# Side-chain replacements in a minibinder against a GCN5-related N-acetyltransferase

The target was a GCN5-related N-acetyltransferase from Cyanophyceae.

Target sequence: MSPLPHHYRFKQGKTQDKTRLLKFMELTYQELFPEQSNFSHLSKTVAQYLSSKTPIWWIEYQPQNQTKPDIIACLWMGTAIDQVNGHNYGHIFLIYVKPNHRRQGLATTLIQQGQKWVEQQGYDQMGLQVFERNQAALKLYDKLGFYPQSYLMFKSGNIKE

Starting binder: DILDMTDEDFAKLSKSNQEGTLYELMFMMAFAKFEMAEASEKKGGKKEFEKAREKYLRYQRLYQRFMFLSQ

All structures and binding effects described here were computed rather than measured.

## Candidate 1: E24D

Let's begin with E24D, in the binder's second helix, where Glu24 lay against the target's His41. The replacement was predicted to help binding, and this candidate became the baseline.

Asp24 touched the target's Tyr29 and His41 and formed hydrogen bonds to both. The shorter side chain probably placed its carboxylate at a better distance from these partners.

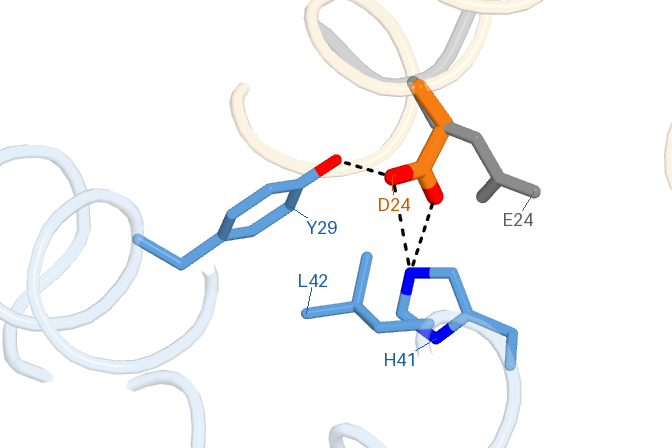
E24D, with the old side chain in gray, the new one in orange, and target Tyr29, His41 and Leu42 in blue. These views use one predicted model apiece and draw its polar contacts as dashes; the text follows the consensus of the predictions, so the two can differ.

## Candidate 2: L22V

L22V shortened a second-helix leucine that rested on the target's Phe131. When introduced, it had little effect on predicted binding and was not kept.

Val22 still reached Phe131, although binder Met26 no longer did. A smaller hydrophobic group apparently sufficed.

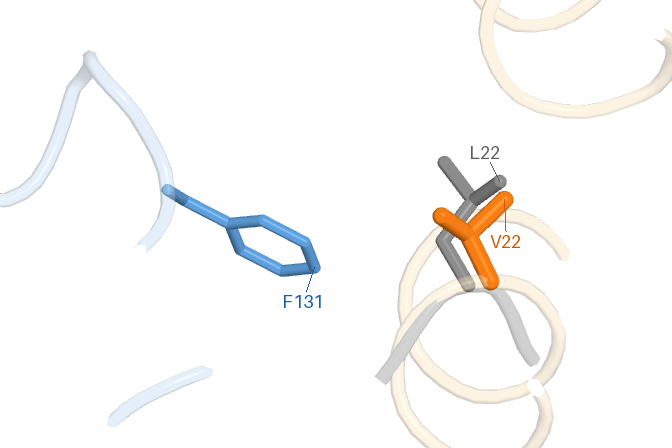
L22V beside target Phe131.

## Candidate 3: A30I and F31W

A30I and F31W enlarged neighbors midway along the second helix. Ala30 had touched target His91 and Phe93, and Phe31 had touched target Thr45, Tyr49, Trp76 and Phe93. The pair made predicted binding far worse and was discarded.

The binder could not be placed reliably on the target, leaving no contacts to interpret. Crowding was plausible, but neither replacement could be singled out.

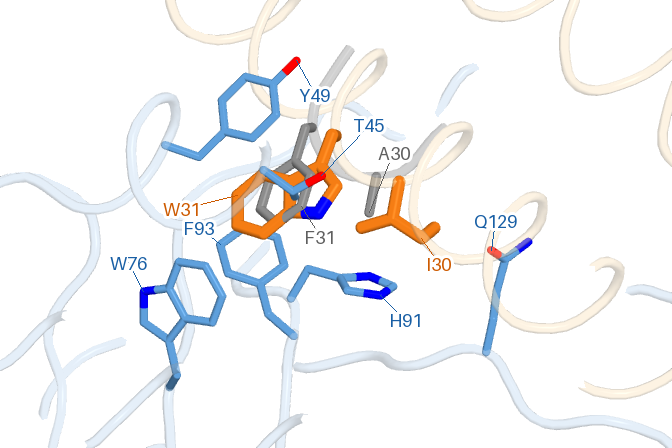
A30I and F31W with target Tyr49, Trp76, His91 and Phe93.

## Candidate 4: S40T and Q64I

S40T altered a second-helix serine that grazed target Ile81, and Q64I a third-helix glutamine that leaned on target Leu152. Once both were made, the modelled grip was about as tight as before, so the baseline stood.

Thr40 remained marginal, Ile64 only brushed target Leu152 and Phe154, and binder Phe49 lost contact with Ile81. The added hydrophobic surface seemed to find little to cover.

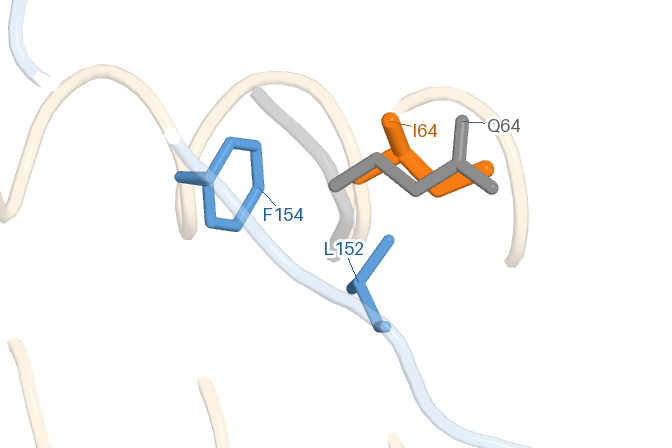
Q64I near target Leu152 and Phe154.

## Candidate 5: E19D

Consider E19D in the second helix, where Glu19 touched target Phe33 and formed a salt bridge with target Arg133. It left predicted binding essentially unchanged and was set aside.

Asp19 preserved both interactions, suggesting that either length of acidic side chain could serve.

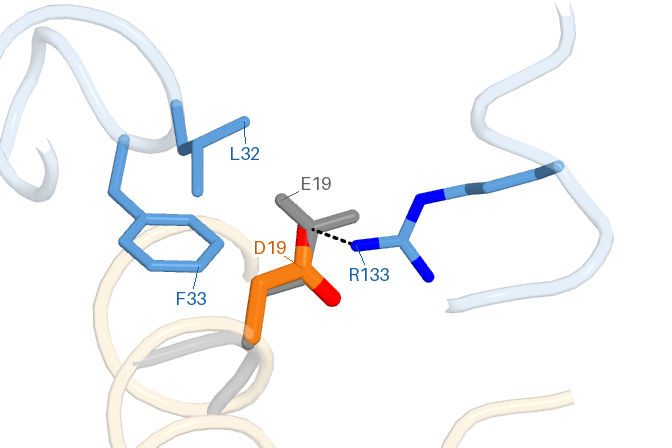
E19D with target Leu32, Phe33 and Arg133.

## Candidate 6: G20M

G20M added a side chain where the second helix's Gly20 scarcely reached target Tyr29, Phe33 and Gln36. When introduced, it improved predicted binding and joined E24D in the baseline.

Met20 nestled against those residues and against target Phe39 and His41, while binder Ser16 and Asn17 gained hydrogen bonds to Gln36. The flexible, nonpolar methionine probably filled an aromatic hollow that glycine had left empty.

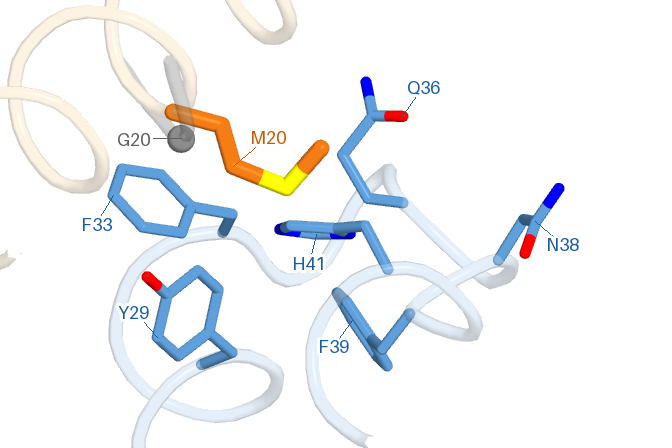
G20M among target Tyr29, Phe33, Gln36, Phe39 and His41.

## Candidate 7: Q64F

Q64F put a ring where binder Gln64 met target Leu152. It made the design bind no differently in the predictions, and glutamine stayed.

Phe64 also met Leu152, while binder Phe68 lost contact with target Phe154. The ring apparently gained no substantial new partner.

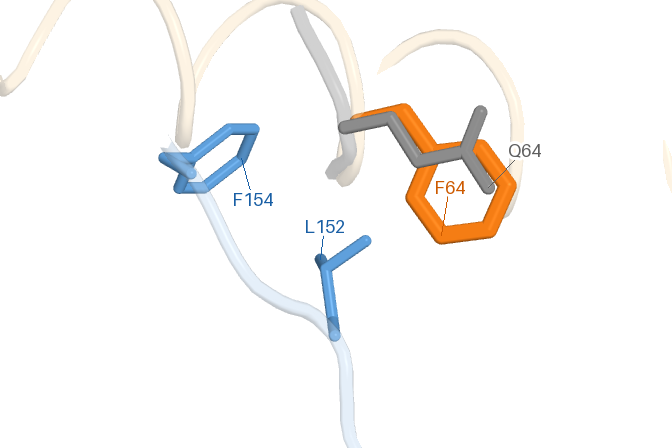
Q64F beside target Leu152 and Phe154.

## Candidate 8: E19P and A37G

E19P removed the binder glutamate that engaged target Phe33 and Arg133, and A37G removed a methyl group seated against target Thr79, Ala80 and Ile81. Once both were made, the predicted grip was far looser than the baseline's, and they were dropped.

Pro19 kept the Phe33 contact but lost the salt bridge, and Gly37 made only glancing contacts. Proline and glycine also tend to destabilize helices, so either replacement could have contributed.

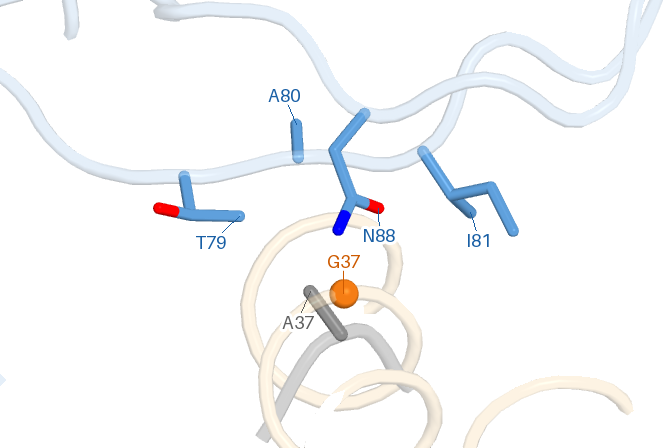
A37G with target Thr79, Ala80, Ile81 and Asn88.

## Candidate 9: S16L and E35Y

Take S16L and E35Y, both in the second helix, where Ser16 hydrogen-bonded to target Gln36 and Glu35 to target Tyr49. Together they hurt predicted binding severely and were rejected.

Leu16 lay against the target's own Glu35, and binder Tyr35 against Tyr49, but both hydrogen bonds were gone. Binder Phe34 also lost touch with Tyr49. Bulk seemed a poor substitute for polar pairing, though the separate costs were unknown.

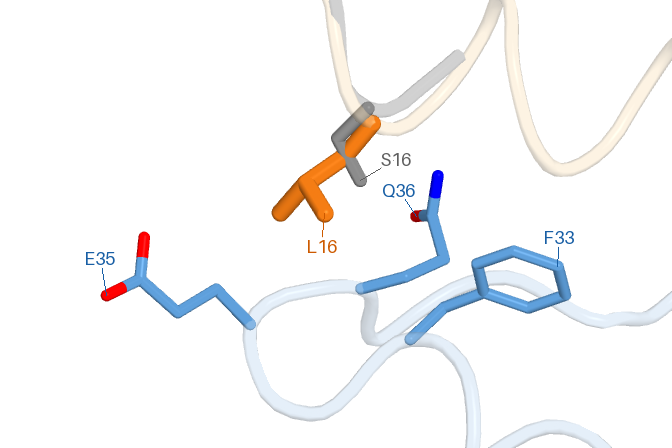
S16L near target Phe33, Glu35 and Gln36.

## Candidate 10: F68E

F68E placed a charge near the end of the third helix, where Phe68 touched target Phe154. When introduced, it had no appreciable effect on computed binding and was not retained.

Glu68 merely skimmed target Lys155, while binder Tyr63 and Gln64 gained contacts with target Phe131 and Phe154, respectively. Either these compensated or the ring had contributed little.

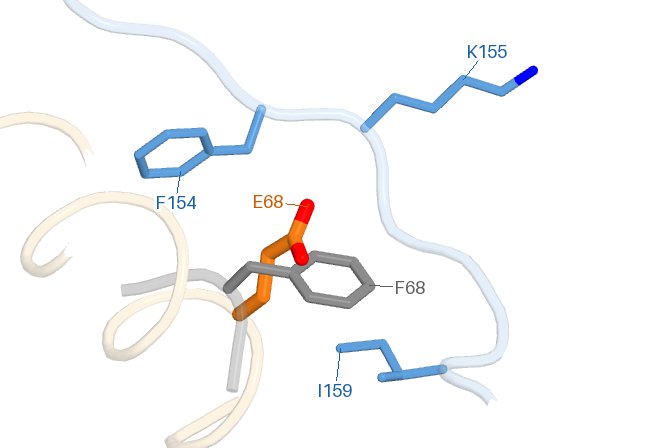
F68E with target Phe154, Lys155 and Ile159.

## Candidate 11: M20G and D24H

M20G withdrew the binder's methionine from the aromatic hollow, and D24H replaced the aspartate bonded to target Tyr29 and His41. The combination made modelled binding far worse, so the baseline held.

Gly20 hardly reached the target, and binder Ser16 and Asn17 lost their hydrogen bonds to target Gln36. His24 had a backbone hydrogen bond with Tyr29 but only rested against His41. Emptying the hollow likely explained part of the loss, and histidine may have added to it.

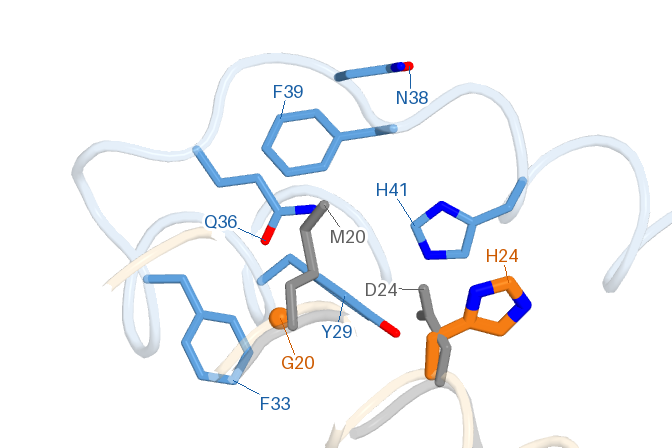
M20G and D24H with target Tyr29, Phe33, Gln36, Phe39 and His41.

## Candidate 12: Y23F and D24Y

Y23F took the hydroxyl from a binder ring set among target Tyr29, Leu32, Phe33 and Phe131. D24Y replaced the adjacent aspartate, the partner of Tyr29 and His41. Once both were made, the expected grip was looser than the baseline's, and neither was kept.

Phe23 retained the ring's contacts. Tyr24 touched His41 and hydrogen-bonded to target Thr45, but gave up the aspartate's hydrogen bonds, making it the likelier cause.

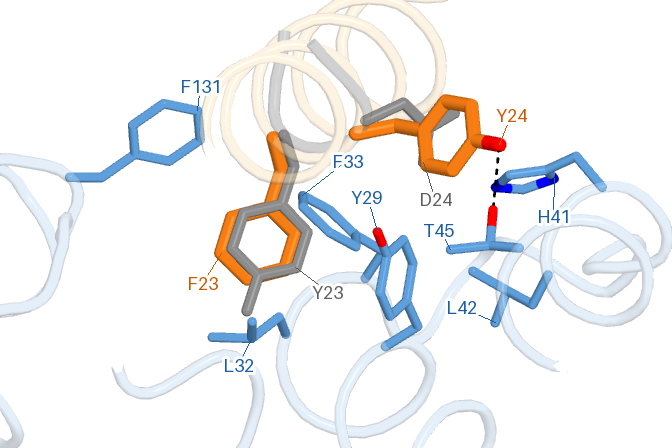
Y23F and D24Y with target Tyr29, Leu32, Phe33, His41, Thr45 and Phe131.

## Candidate 13: L57F

Let's turn to L57F in the third helix, where Leu57 had no consistent target contact. It did not noticeably change predicted binding and was left out.

Phe57 only grazed target Gln83, probably lying too far from the interface to matter.

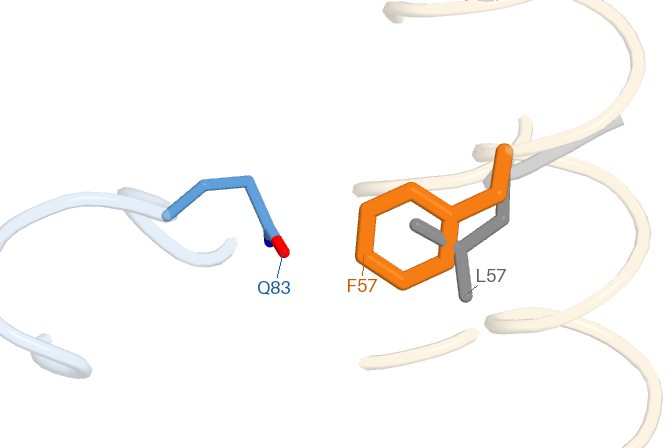
L57F near target Gln83.

## Candidate 14: F27M and F34H

F27M and F34H replaced rings in the second helix. Phe27 had touched target Met25, Tyr29 and Phe93, and Phe34 had touched target Tyr49, Lys53 and Thr54. When introduced together, they improved predicted binding, and both entered the baseline.

Met27 kept only the Met25 contact. His34 met Thr54 and Phe93 and hydrogen-bonded to the backbone of target Thr79, while the backbones of binder Lys33 and target Ile81 also formed a hydrogen bond. Histidine may have helped by combining a flat ring with polar nitrogens, but neither replacement was tested alone.

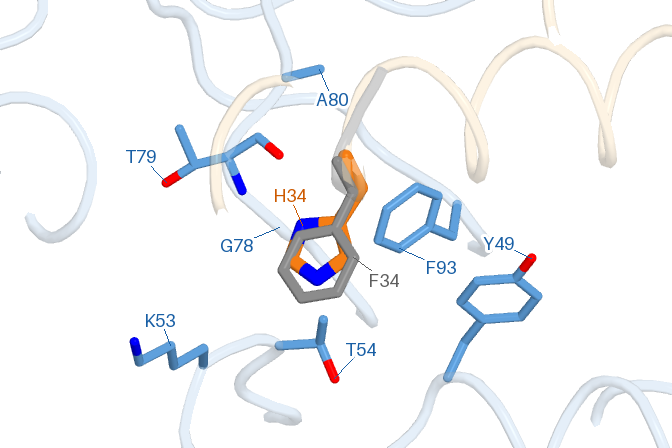
F34H among target Tyr49, Lys53, Thr54, Thr79 and Phe93.

## Candidate 15: M36Q and L57F

M36Q changed a second-helix methionine that brushed target Ile81 and Gln83, while L57F changed the binder leucine with no steady partner. The pair made predicted binding neither better nor worse and was not adopted.

Gln36 settled against Ile81 and hydrogen-bonded to Gln83, while Phe57 stayed peripheral. The closer contacts brought no evident benefit.

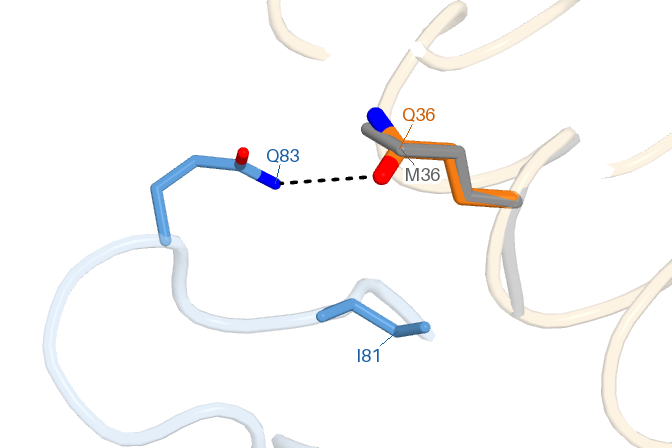
M36Q with target Ile81 and Gln83.

## Candidate 16: M20I and F31W

M20I put a branched side chain in the hollow occupied by binder Met20, and F31W enlarged the binder ring facing target Thr45, Tyr49, Trp76 and Phe93. Once both were made, the computed grip was looser, and the baseline remained.

Ile20 touched target Tyr29, Phe33 and Phe39 but missed Gln36 and His41. Trp31 kept the old ring's partners and added target Met25. Shorter reach at position 20, crowding at 31, or both could have been responsible.

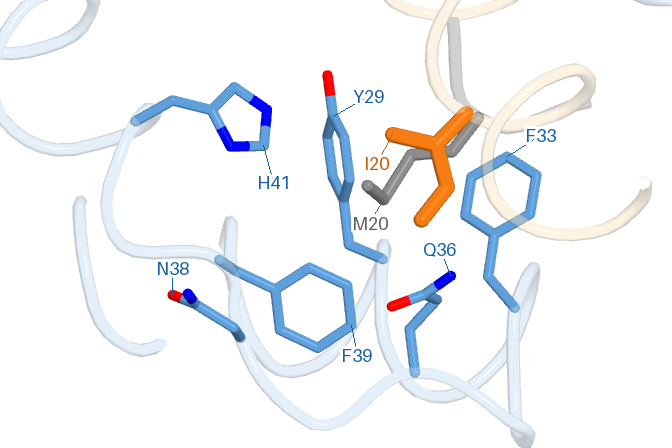
M20I among target Tyr29, Phe33, Gln36, Phe39 and His41.

## Candidate 17: Y23F and S40A

Now consider Y23F with S40A. Binder Tyr23 sat among target Tyr29, Leu32, Phe33 and Phe131, while binder Ser40 skimmed target Ile81. Predicted binding hardly changed, and neither replacement was carried forward.

Phe23 and Ala40 reproduced those contacts. The tyrosine hydroxyl thus seemed dispensable, which strengthened the case against D24Y in candidate 12.

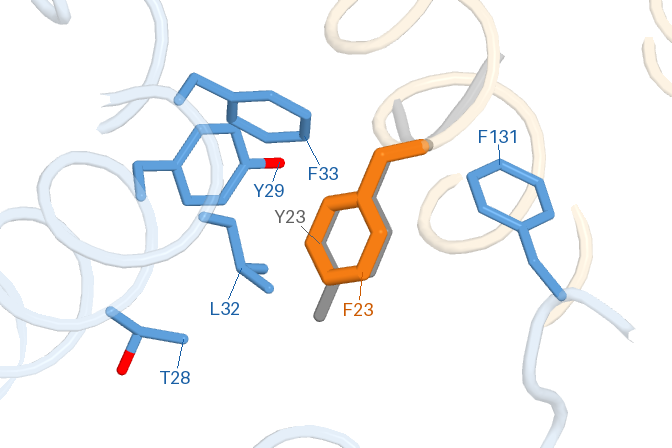
Y23F with target Tyr29, Leu32, Phe33 and Phe131.

## Candidate 18: M36Q

M36Q alone replaced the binder methionine at the fringe of target Ile81 and Gln83. When introduced, it had essentially no effect on modelled binding, so methionine stayed.

Gln36 again touched Ile81 and hydrogen-bonded to Gln83. A polar group gives up bonds to water when it pairs across an interface, which may have cancelled the gain.

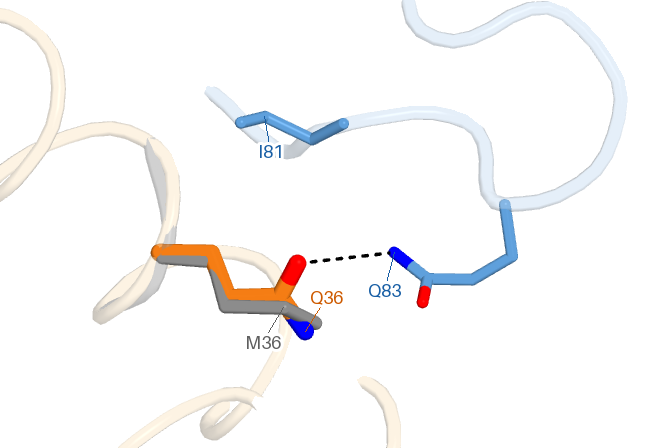
M36Q beside target Ile81 and Gln83.

## Candidate 19: Y56H

Y56H shrank a third-helix ring that rested on target Gln83. It made little difference to predicted binding and was not kept.

His56 maintained the contact, suggesting that either ring suited this spot.

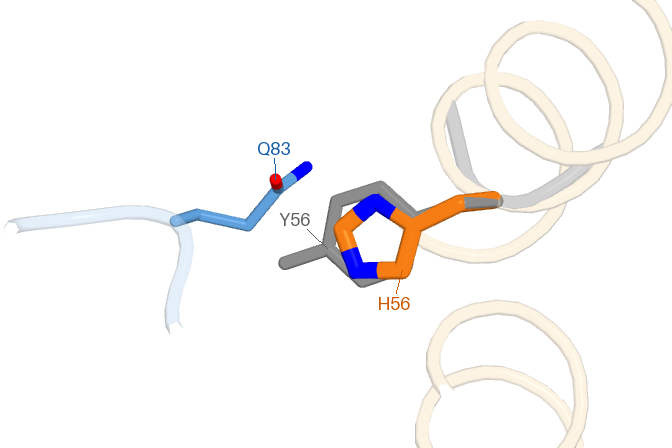
Y56H beside target Gln83.

## The final design: G20M, E24D, F27M and F34H

Candidate 14 was the best overall. Its interface was modelled with confidence, and it was predicted to bind far better than the starting design.

Final binder: DILDMTDEDFAKLSKSNQEMTLYDLMMMMAFAKHEMAEASEKKGGKKEFEKAREKYLRYQRLYQRFMFLSQ

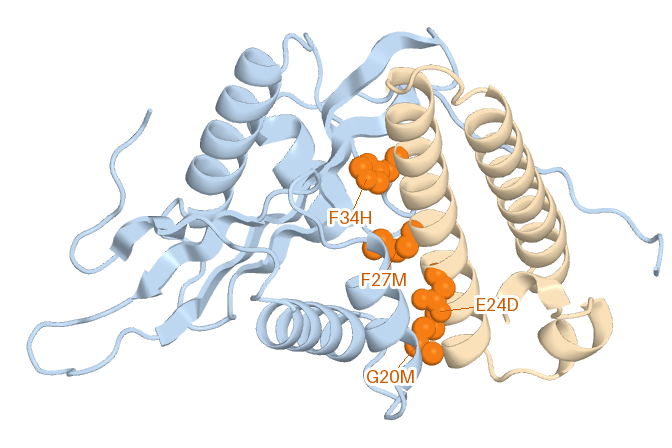
The final complex, with the target in pale blue, the binder in pale orange and the replaced side chains as orange spheres.

## What the predictions favored for this target

The binder's second helix carried most of the interface. The predictions favored a long, flexible hydrophobic side chain at position 20, where methionine reached target Tyr29, Phe33 and Phe39, and a short acid at 24, where aspartate hydrogen-bonded to target Tyr29 and His41. Binder Met27 and His34 were favored as a pair, meeting target Met25 and the backbone of target Thr79, respectively.

Around these, the best design kept an acid at 19 for target Arg133, an aromatic ring at 23, phenylalanine at 31 and alanines at 30 and 37. Binder Ser16 and Glu35 supplied hydrogen bonds to target Gln36 and Tyr49. Binder positions 22, 36, 40, 56, 57, 64 and 68 tolerated the replacements tried without predicted gain.

The predictions argued against shortening binder Met20, placing rings at 24, enlarging 30 and 31, trading the polar residues at 16 and 35 for bulk, and putting proline at 19 with glycine at 37. These warnings came from paired replacements, so they applied most firmly to the combinations tested.